# Mutations in a minibinder against a bacterial CRM domain-containing protein

The target was a bacterial CRM domain-containing protein.

Target sequence: MTGKQKRFLRALASTMPAVVMIGKGGLEDAVIDSARAAITARELIKVKVLNNAPVDPEETFEELADMLGAELVQVIGHNGVLYKAKKDPKIILPR

Starting binder sequence: GHRVIVEKENVTKKEFVDILIKVLKENDFDDEEVFEKIREKAENTPEGPDDDIDLYYADDDIEFSAYYGNKYGSDTKKLKIELER

Co-folded model of the target and the binder:
Amino acid sequence: MTGKQKRFLRALASTMPAVVMIGKGGLEDAVIDSARAAITARELIKVKVLNNAPVDPEETFEELADMLGAELVQVIGHNGVLYKAKKDPKIILPR
Amino acid sequence: GHRVIVEKENVTKKEFVDILIKVLKENDFDDEEVFEKIREKAENTPEGPDDDIDLYYADDDIEFSAYYGNKYGSDTKKLKIELER
Repeated sequence: MTGKQKRFLRALASTMPAVVMIGKGGLEDAVIDSARAAITARELIKVKVLNNAPVDPEETFEELADMLGAELVQVIGHNGVLYKAKKDPKIILPR
Repeated sequence: GHRVIVEKENVTKKEFVDILIKVLKENDFDDEEVFEKIREKAENTPEGPDDDIDLYYADDDIEFSAYYGNKYGSDTKKLKIELER
């Protein structure tokens, strides 16, 4: 993925709410399943690690991205942005 | 390109806003509409649980993100600003 494409996705995600929350249970199966469903439906999702979660946010987003086969596009504090294109992409990347 | 990263621990929300605007101006970004949106975001985020502030901006010339909130494993507030031209 090019730098221009990543900037496009970051801009698109910048006003999105988090749709997946990682809390006290950390990166448990229910959370992973929720994230998988969300990214499959939306291609681009924001995930938040809650302040009470016993996990490091950046490490957690890297692990989740790997599990989902997704690209980790951005981390700002406790929010991470994940991207995975559908076979018939909804989001059209530049170039 | 040109990349700047600023991190500082034990900062107040006011210090975060002041430092962010200073960093932006030092890197040839001087857009009062964006500065006012930054100030409004800080004013509209009350102290308490979930009082983190995260910001993102991009145009053809510059991309920046900024974070104010708790450091992982700590009760202290920190900032992190990342800027690229």

All structures and binding changes described here were predicted by computation, not measured in experiments.

Trial 1. Y56R replaced a tyrosine on the starting binder's second strand that lay against the target's helical residues R10, A11 and S14. The calculation strongly disfavored it, and the starting design remained the running best. The variant could not be reliably placed on the target, perhaps because it lost the ring's packing and brought a positive charge near target R10.

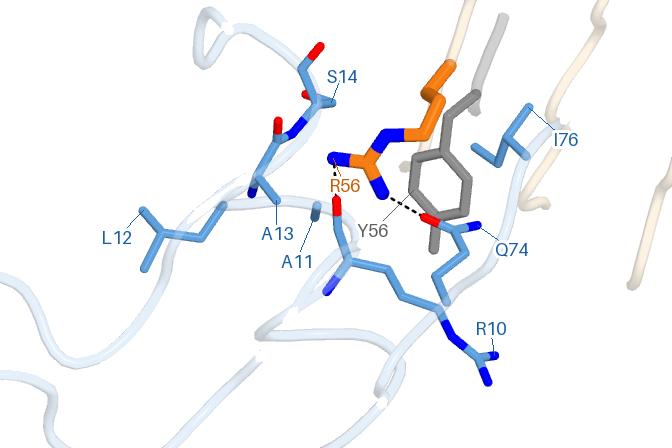
Y56R is shown with the old side chain in gray, the new one in orange, and target R10, A11, S14 and neighbors in blue. Dashes in these pictures mark polar contacts in a single prediction; only those that persist from model to model count as bonds in the text.

Trial 2. E84K reversed the charge of a fourth-strand residue that only grazed target R7. It was predicted to weaken binding greatly and was dropped. No dependable binding arrangement emerged. Repulsion from R7 is one possibility, though so faint a contact hardly explains the size of the effect.

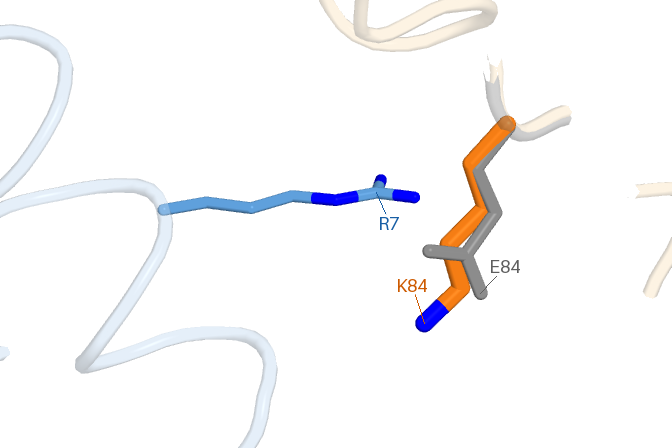
The E84K variant is overlaid on the earlier design's pose, beside target R7.

Trial 3. T76I changed a binder loop residue that had no lasting contact with the target. The result was a large predicted gain, and the variant became the running best. The isoleucine made no lasting contact either. Elsewhere, binder D50 gained packing on target L50 and hydrogen bonds with K48 and N51, while binder D54 lost its hydrogen bond to target N79. The benefit was probably indirect, through how the binder settled on the target.

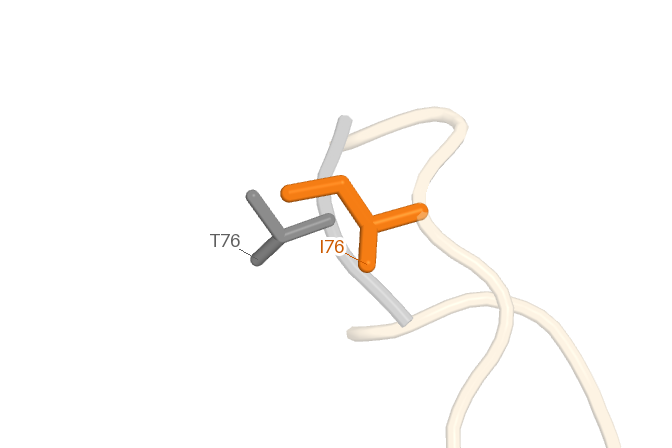
T76I is shown with no target residue near enough to draw.

Trial 4. K78Y replaced a fourth-strand lysine that did not consistently reach the target. The mutation was expected to enhance affinity and joined T76I in the running best. The tyrosine only brushed target G77. Its ring may have helped cover the edge of the interface, but the contacts offer little explanation.

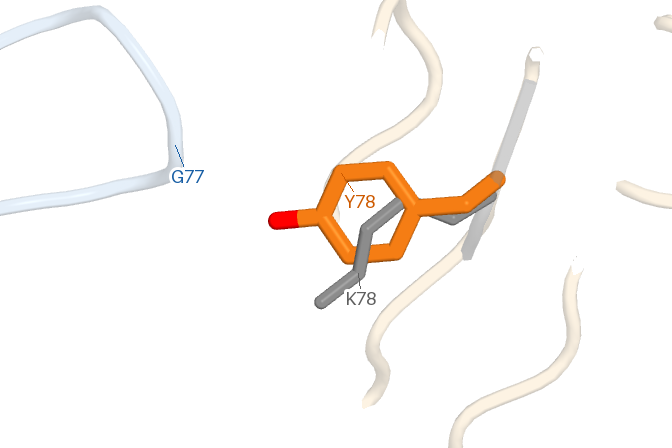
K78Y is shown beside target G77.

Trial 5. D50N removed the charge from a binder loop residue that packed on target L50 and hydrogen-bonded to the N51 backbone and, through its own backbone, to K48. Predicted binding was essentially unchanged, and the running best kept D50. Asparagine made the same contacts, suggesting that they did not require a negative charge.

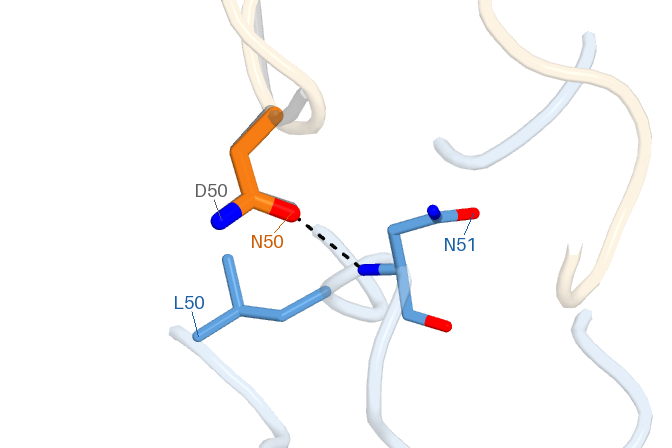
D50N is shown with target L50 and N51.

Trial 6. A66L enlarged a third-strand residue in marginal contact with target I76. The modelled interface deteriorated sharply, so alanine stayed. Leucine engaged I76 no more closely, and binder N70 lost a hydrogen bond to target N51. The extra bulk may have disturbed the binder's own packing, although the contacts do not establish this.

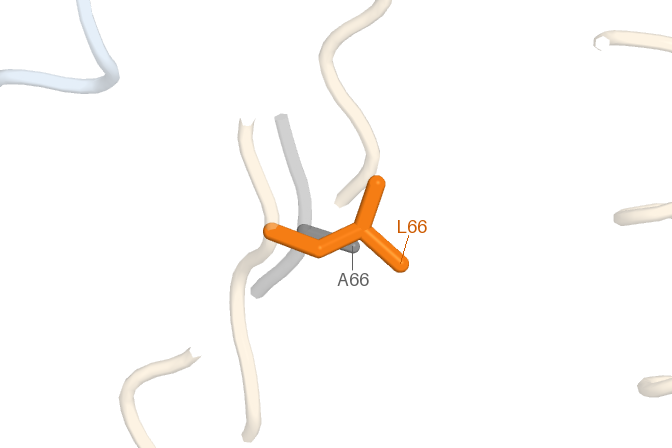
A66L is shown with no target residue within drawing range.

Trial 7. D54K changed a second-strand aspartate that formed a salt bridge with target K46 and rested against I76 and N79. It gave a large predicted loss and was discarded. Lysine kept the packing but not the salt bridge, and binder D50 lost its contacts with target K48, L50 and N51. Placing a positive charge beside K46 probably unsettled this region.

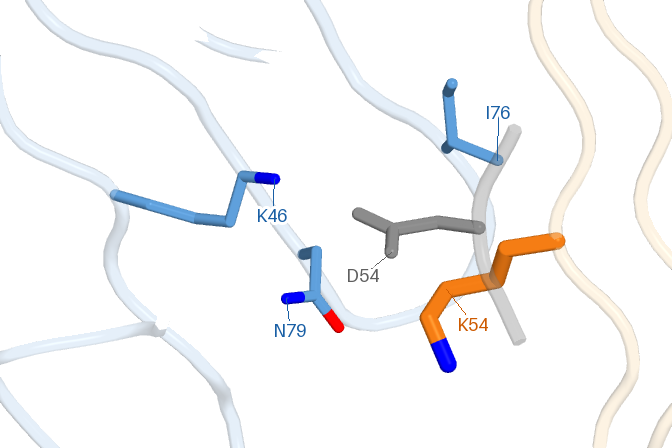
D54K is shown with target K46, I76 and N79.

Trial 8. D54E lengthened the same aspartate, the partner of target K46, by one methylene group. This was expected to reduce affinity and was not kept. Glutamate retained the salt bridge and hydrogen-bonded to target N79, but binder N70 and Y72 lost hydrogen bonds to target N51 and D56, respectively. Charge alone seemed insufficient, and the longer side chain may have shifted the fit elsewhere.

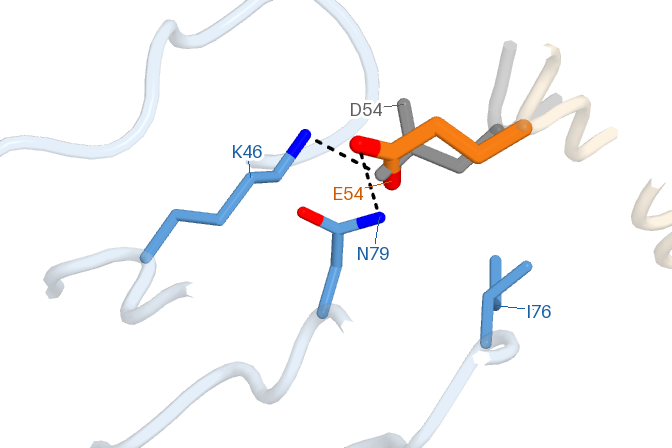
D54E is shown beside target K46, I76 and N79.

Trial 9. Y67Q replaced a third-strand tyrosine lying across target I76 and G77. It was heavily disfavored by the calculation, leaving the running best unchanged. Glutamine touched G77 and hydrogen-bonded to its backbone but no longer packed on I76, and binder D54 lost its salt bridge to target K46. A broad ring probably covered this isoleucine and glycine surface better than a flexible amide.

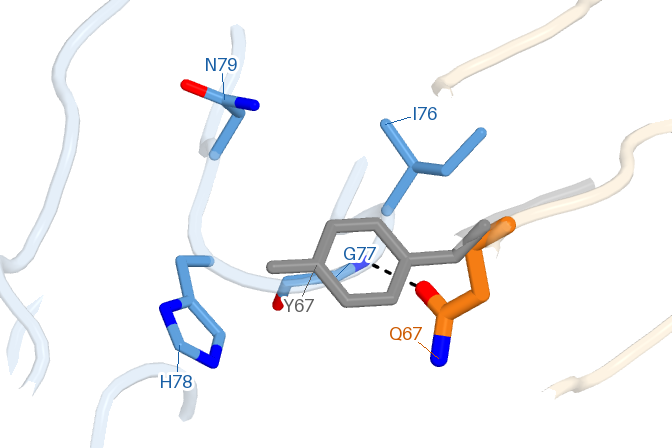
Y67Q is shown with target I76, G77, H78 and N79.

Trial 10. Y72K altered a binder loop tyrosine that packed against target V55, D56 and P57 and hydrogen-bonded to the D56 backbone. Binding was predicted to weaken substantially, and the mutation was set aside. Lysine found no stable contact, and binder N70 lost its hydrogen bond to target N51. A charged side chain likely favored solvent over this partly nonpolar patch.

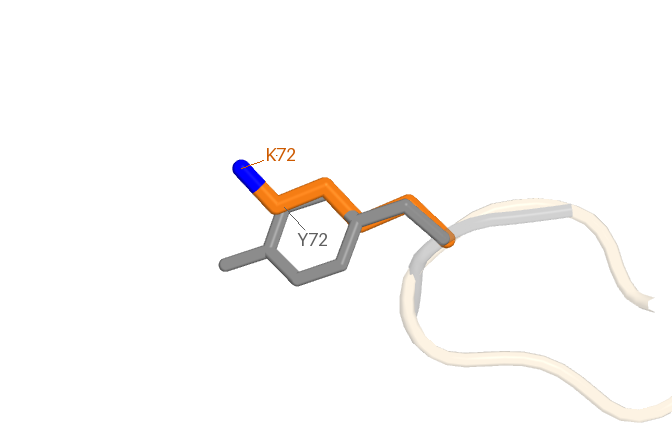
Y72K is shown with the old binder overlaid on the new pose and no target residue near enough to draw.

Trial 11. E63A shortened a third-strand glutamate that lay against target R7 and formed a salt bridge with R10. The outcome was a predicted loss, so E63 was retained. Alanine made no persistent target contact, and binder S65 came away from target I76. The acid probably helped hold the binder's sheet against the positively charged helix.

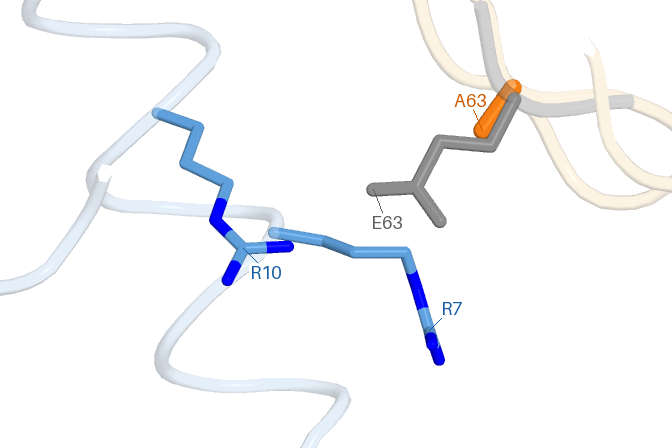
E63A is shown with target R7 and R10.

Trial 12. Y72N put a small amide in place of the loop ring that covered target V55, D56 and P57. The modelled interface deteriorated markedly, and the running best stood. Asparagine only skimmed those residues, along with target N51, A53 and H78. Like lysine, it seemed to lack the hydrophobic character needed to settle there.

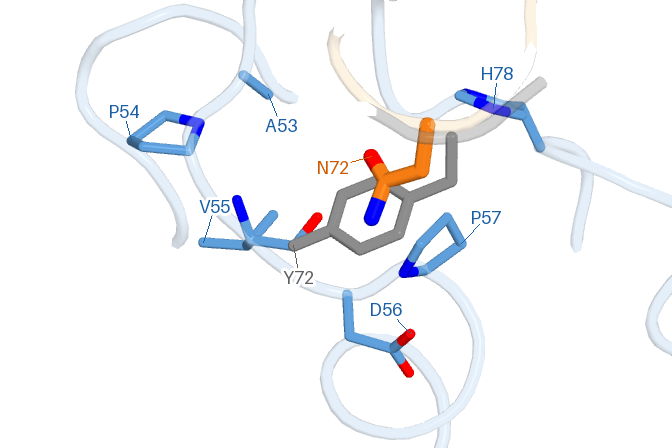
Y72N is shown with target A53, P54, V55, D56, P57 and H78.

Trial 13. Y56E replaced the second-strand tyrosine, which in the running best rested on target R10 and A11. It was expected to reduce affinity greatly and was rejected. Glutamate touched target R10 and S14 and hydrogen-bonded to Q74, but the A11 contact disappeared, as did binder S65's packing on target I76. With both arginine and glutamate disfavored, the position appeared to depend on the uncharged ring's packing.

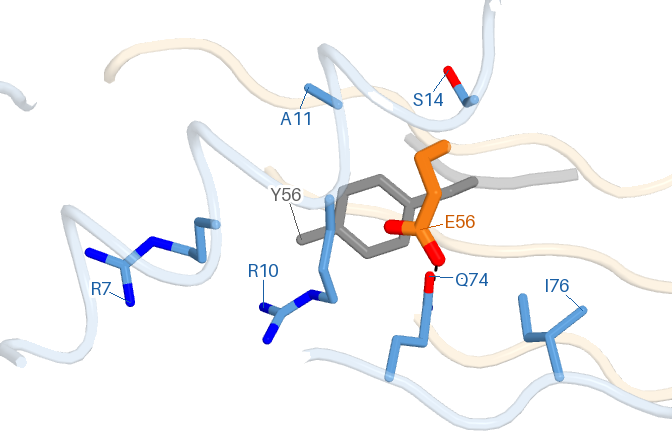
Y56E is shown with target R7, R10, A11, S14, Q74 and I76.

Trial 14. D50Q placed a longer, neutral side chain at the binder loop position contacting target K48, L50 and N51. The calculation showed no clear preference, and D50 stayed. Glutamine preserved those contacts and added packing on N51, while binder N70 lost its hydrogen bond to that residue. The tolerance may reflect the binder's use of its backbone to bond with K48.

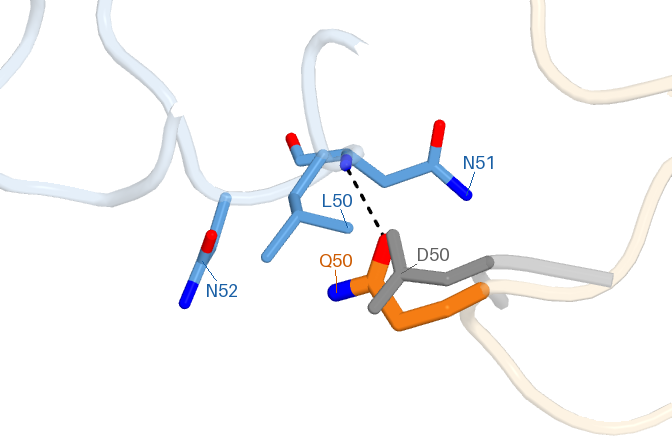
D50Q is shown with target L50, N51 and N52.

Trial 15. Y72L exchanged the loop tyrosine on target V55, D56 and P57 for a branched aliphatic residue. It was predicted to strengthen binding and entered the running best alongside T76I and K78Y. Leucine packed against target N51, P57 and H78. Binder G73 gained backbone hydrogen bonding with N51 as binder N70 lost contact with it, and binder Y67 reached H78. Unlike lysine or asparagine, leucine offered a compact hydrophobic group, which probably let the loop sit more snugly.

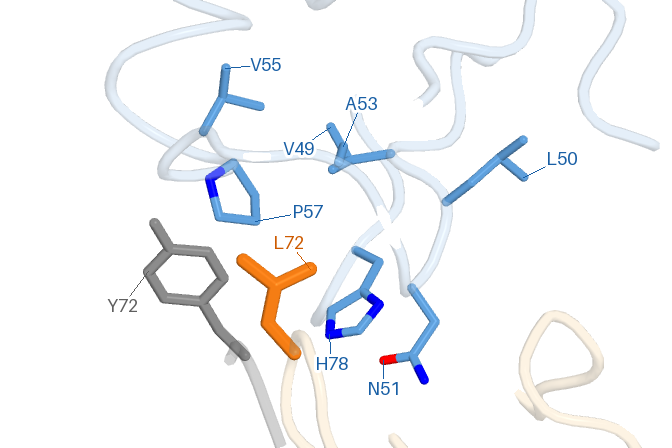
Y72L is shown among target residues including N51, V55, P57 and H78.

Trial 16. A58R introduced a long, basic side chain at a second-strand position that lightly touched target R7. A large predicted loss followed, and alanine was kept. The variant had no reliable placement on the target. Crowding or repulsion near R7 could account for this.

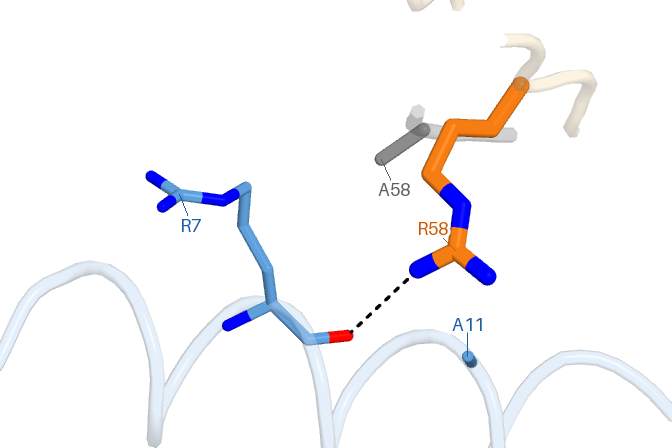
A58R is shown with target R7 and A11.

Trial 17. D54V replaced the aspartate that now paired with target K46, packed on I76 and hydrogen-bonded to N79. The mutation was disfavored by the calculation and not carried forward. Valine kept only the I76 packing. Together with the lysine and glutamate results, this suggested that both negative charge and short reach mattered here.

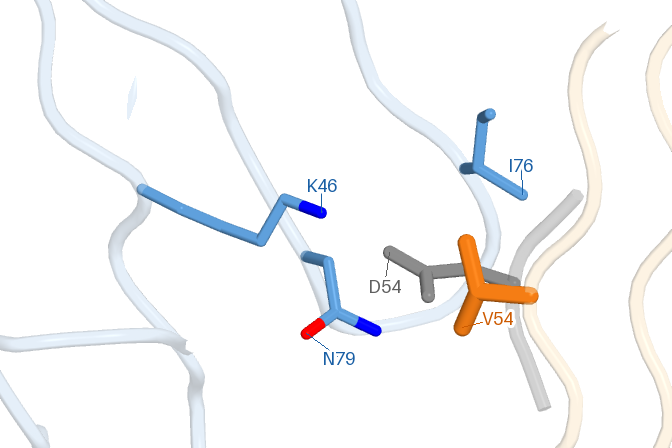
D54V is shown with target K46, I76 and N79.

The overall best design carried T76I, K78Y and Y72L. It was strongly favored over the start by the calculation, and its interface was modelled with confidence.

Final binder sequence: GHRVIVEKENVTKKEFVDILIKVLKENDFDDEEVFEKIREKAENTPEGPDDDIDLYYADDDIEFSAYYGNKLGSDIKYLKIELER

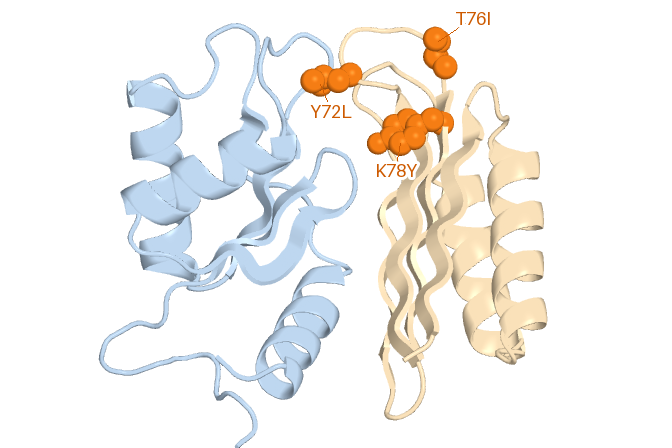
The final complex is shown with the target in pale blue, the binder in pale orange and the side chains that differ from the start as orange spheres.

Against this target, the predictions favored a binder sheet combining aromatic packing with well-placed acids. Tyrosine suited binder position 56, against target R10, A11 and Q74, and position 67, over target I76, G77 and H78. A short acid was preferred at 54 for target K46 and N79, and glutamate at 63 for R7 and R10. In the binder's loops, position 72 called for a hydrophobic side chain, with leucine the best tried, while 50 accepted aspartate, asparagine or glutamine. Binder I76 and Y78 were favored despite little or no direct contact. The predictions argued against positive charges at binder positions 54, 56, 58, 72 and 84, a bulky residue at 66, and trading ring or hydrophobic packing for charged or amide side chains.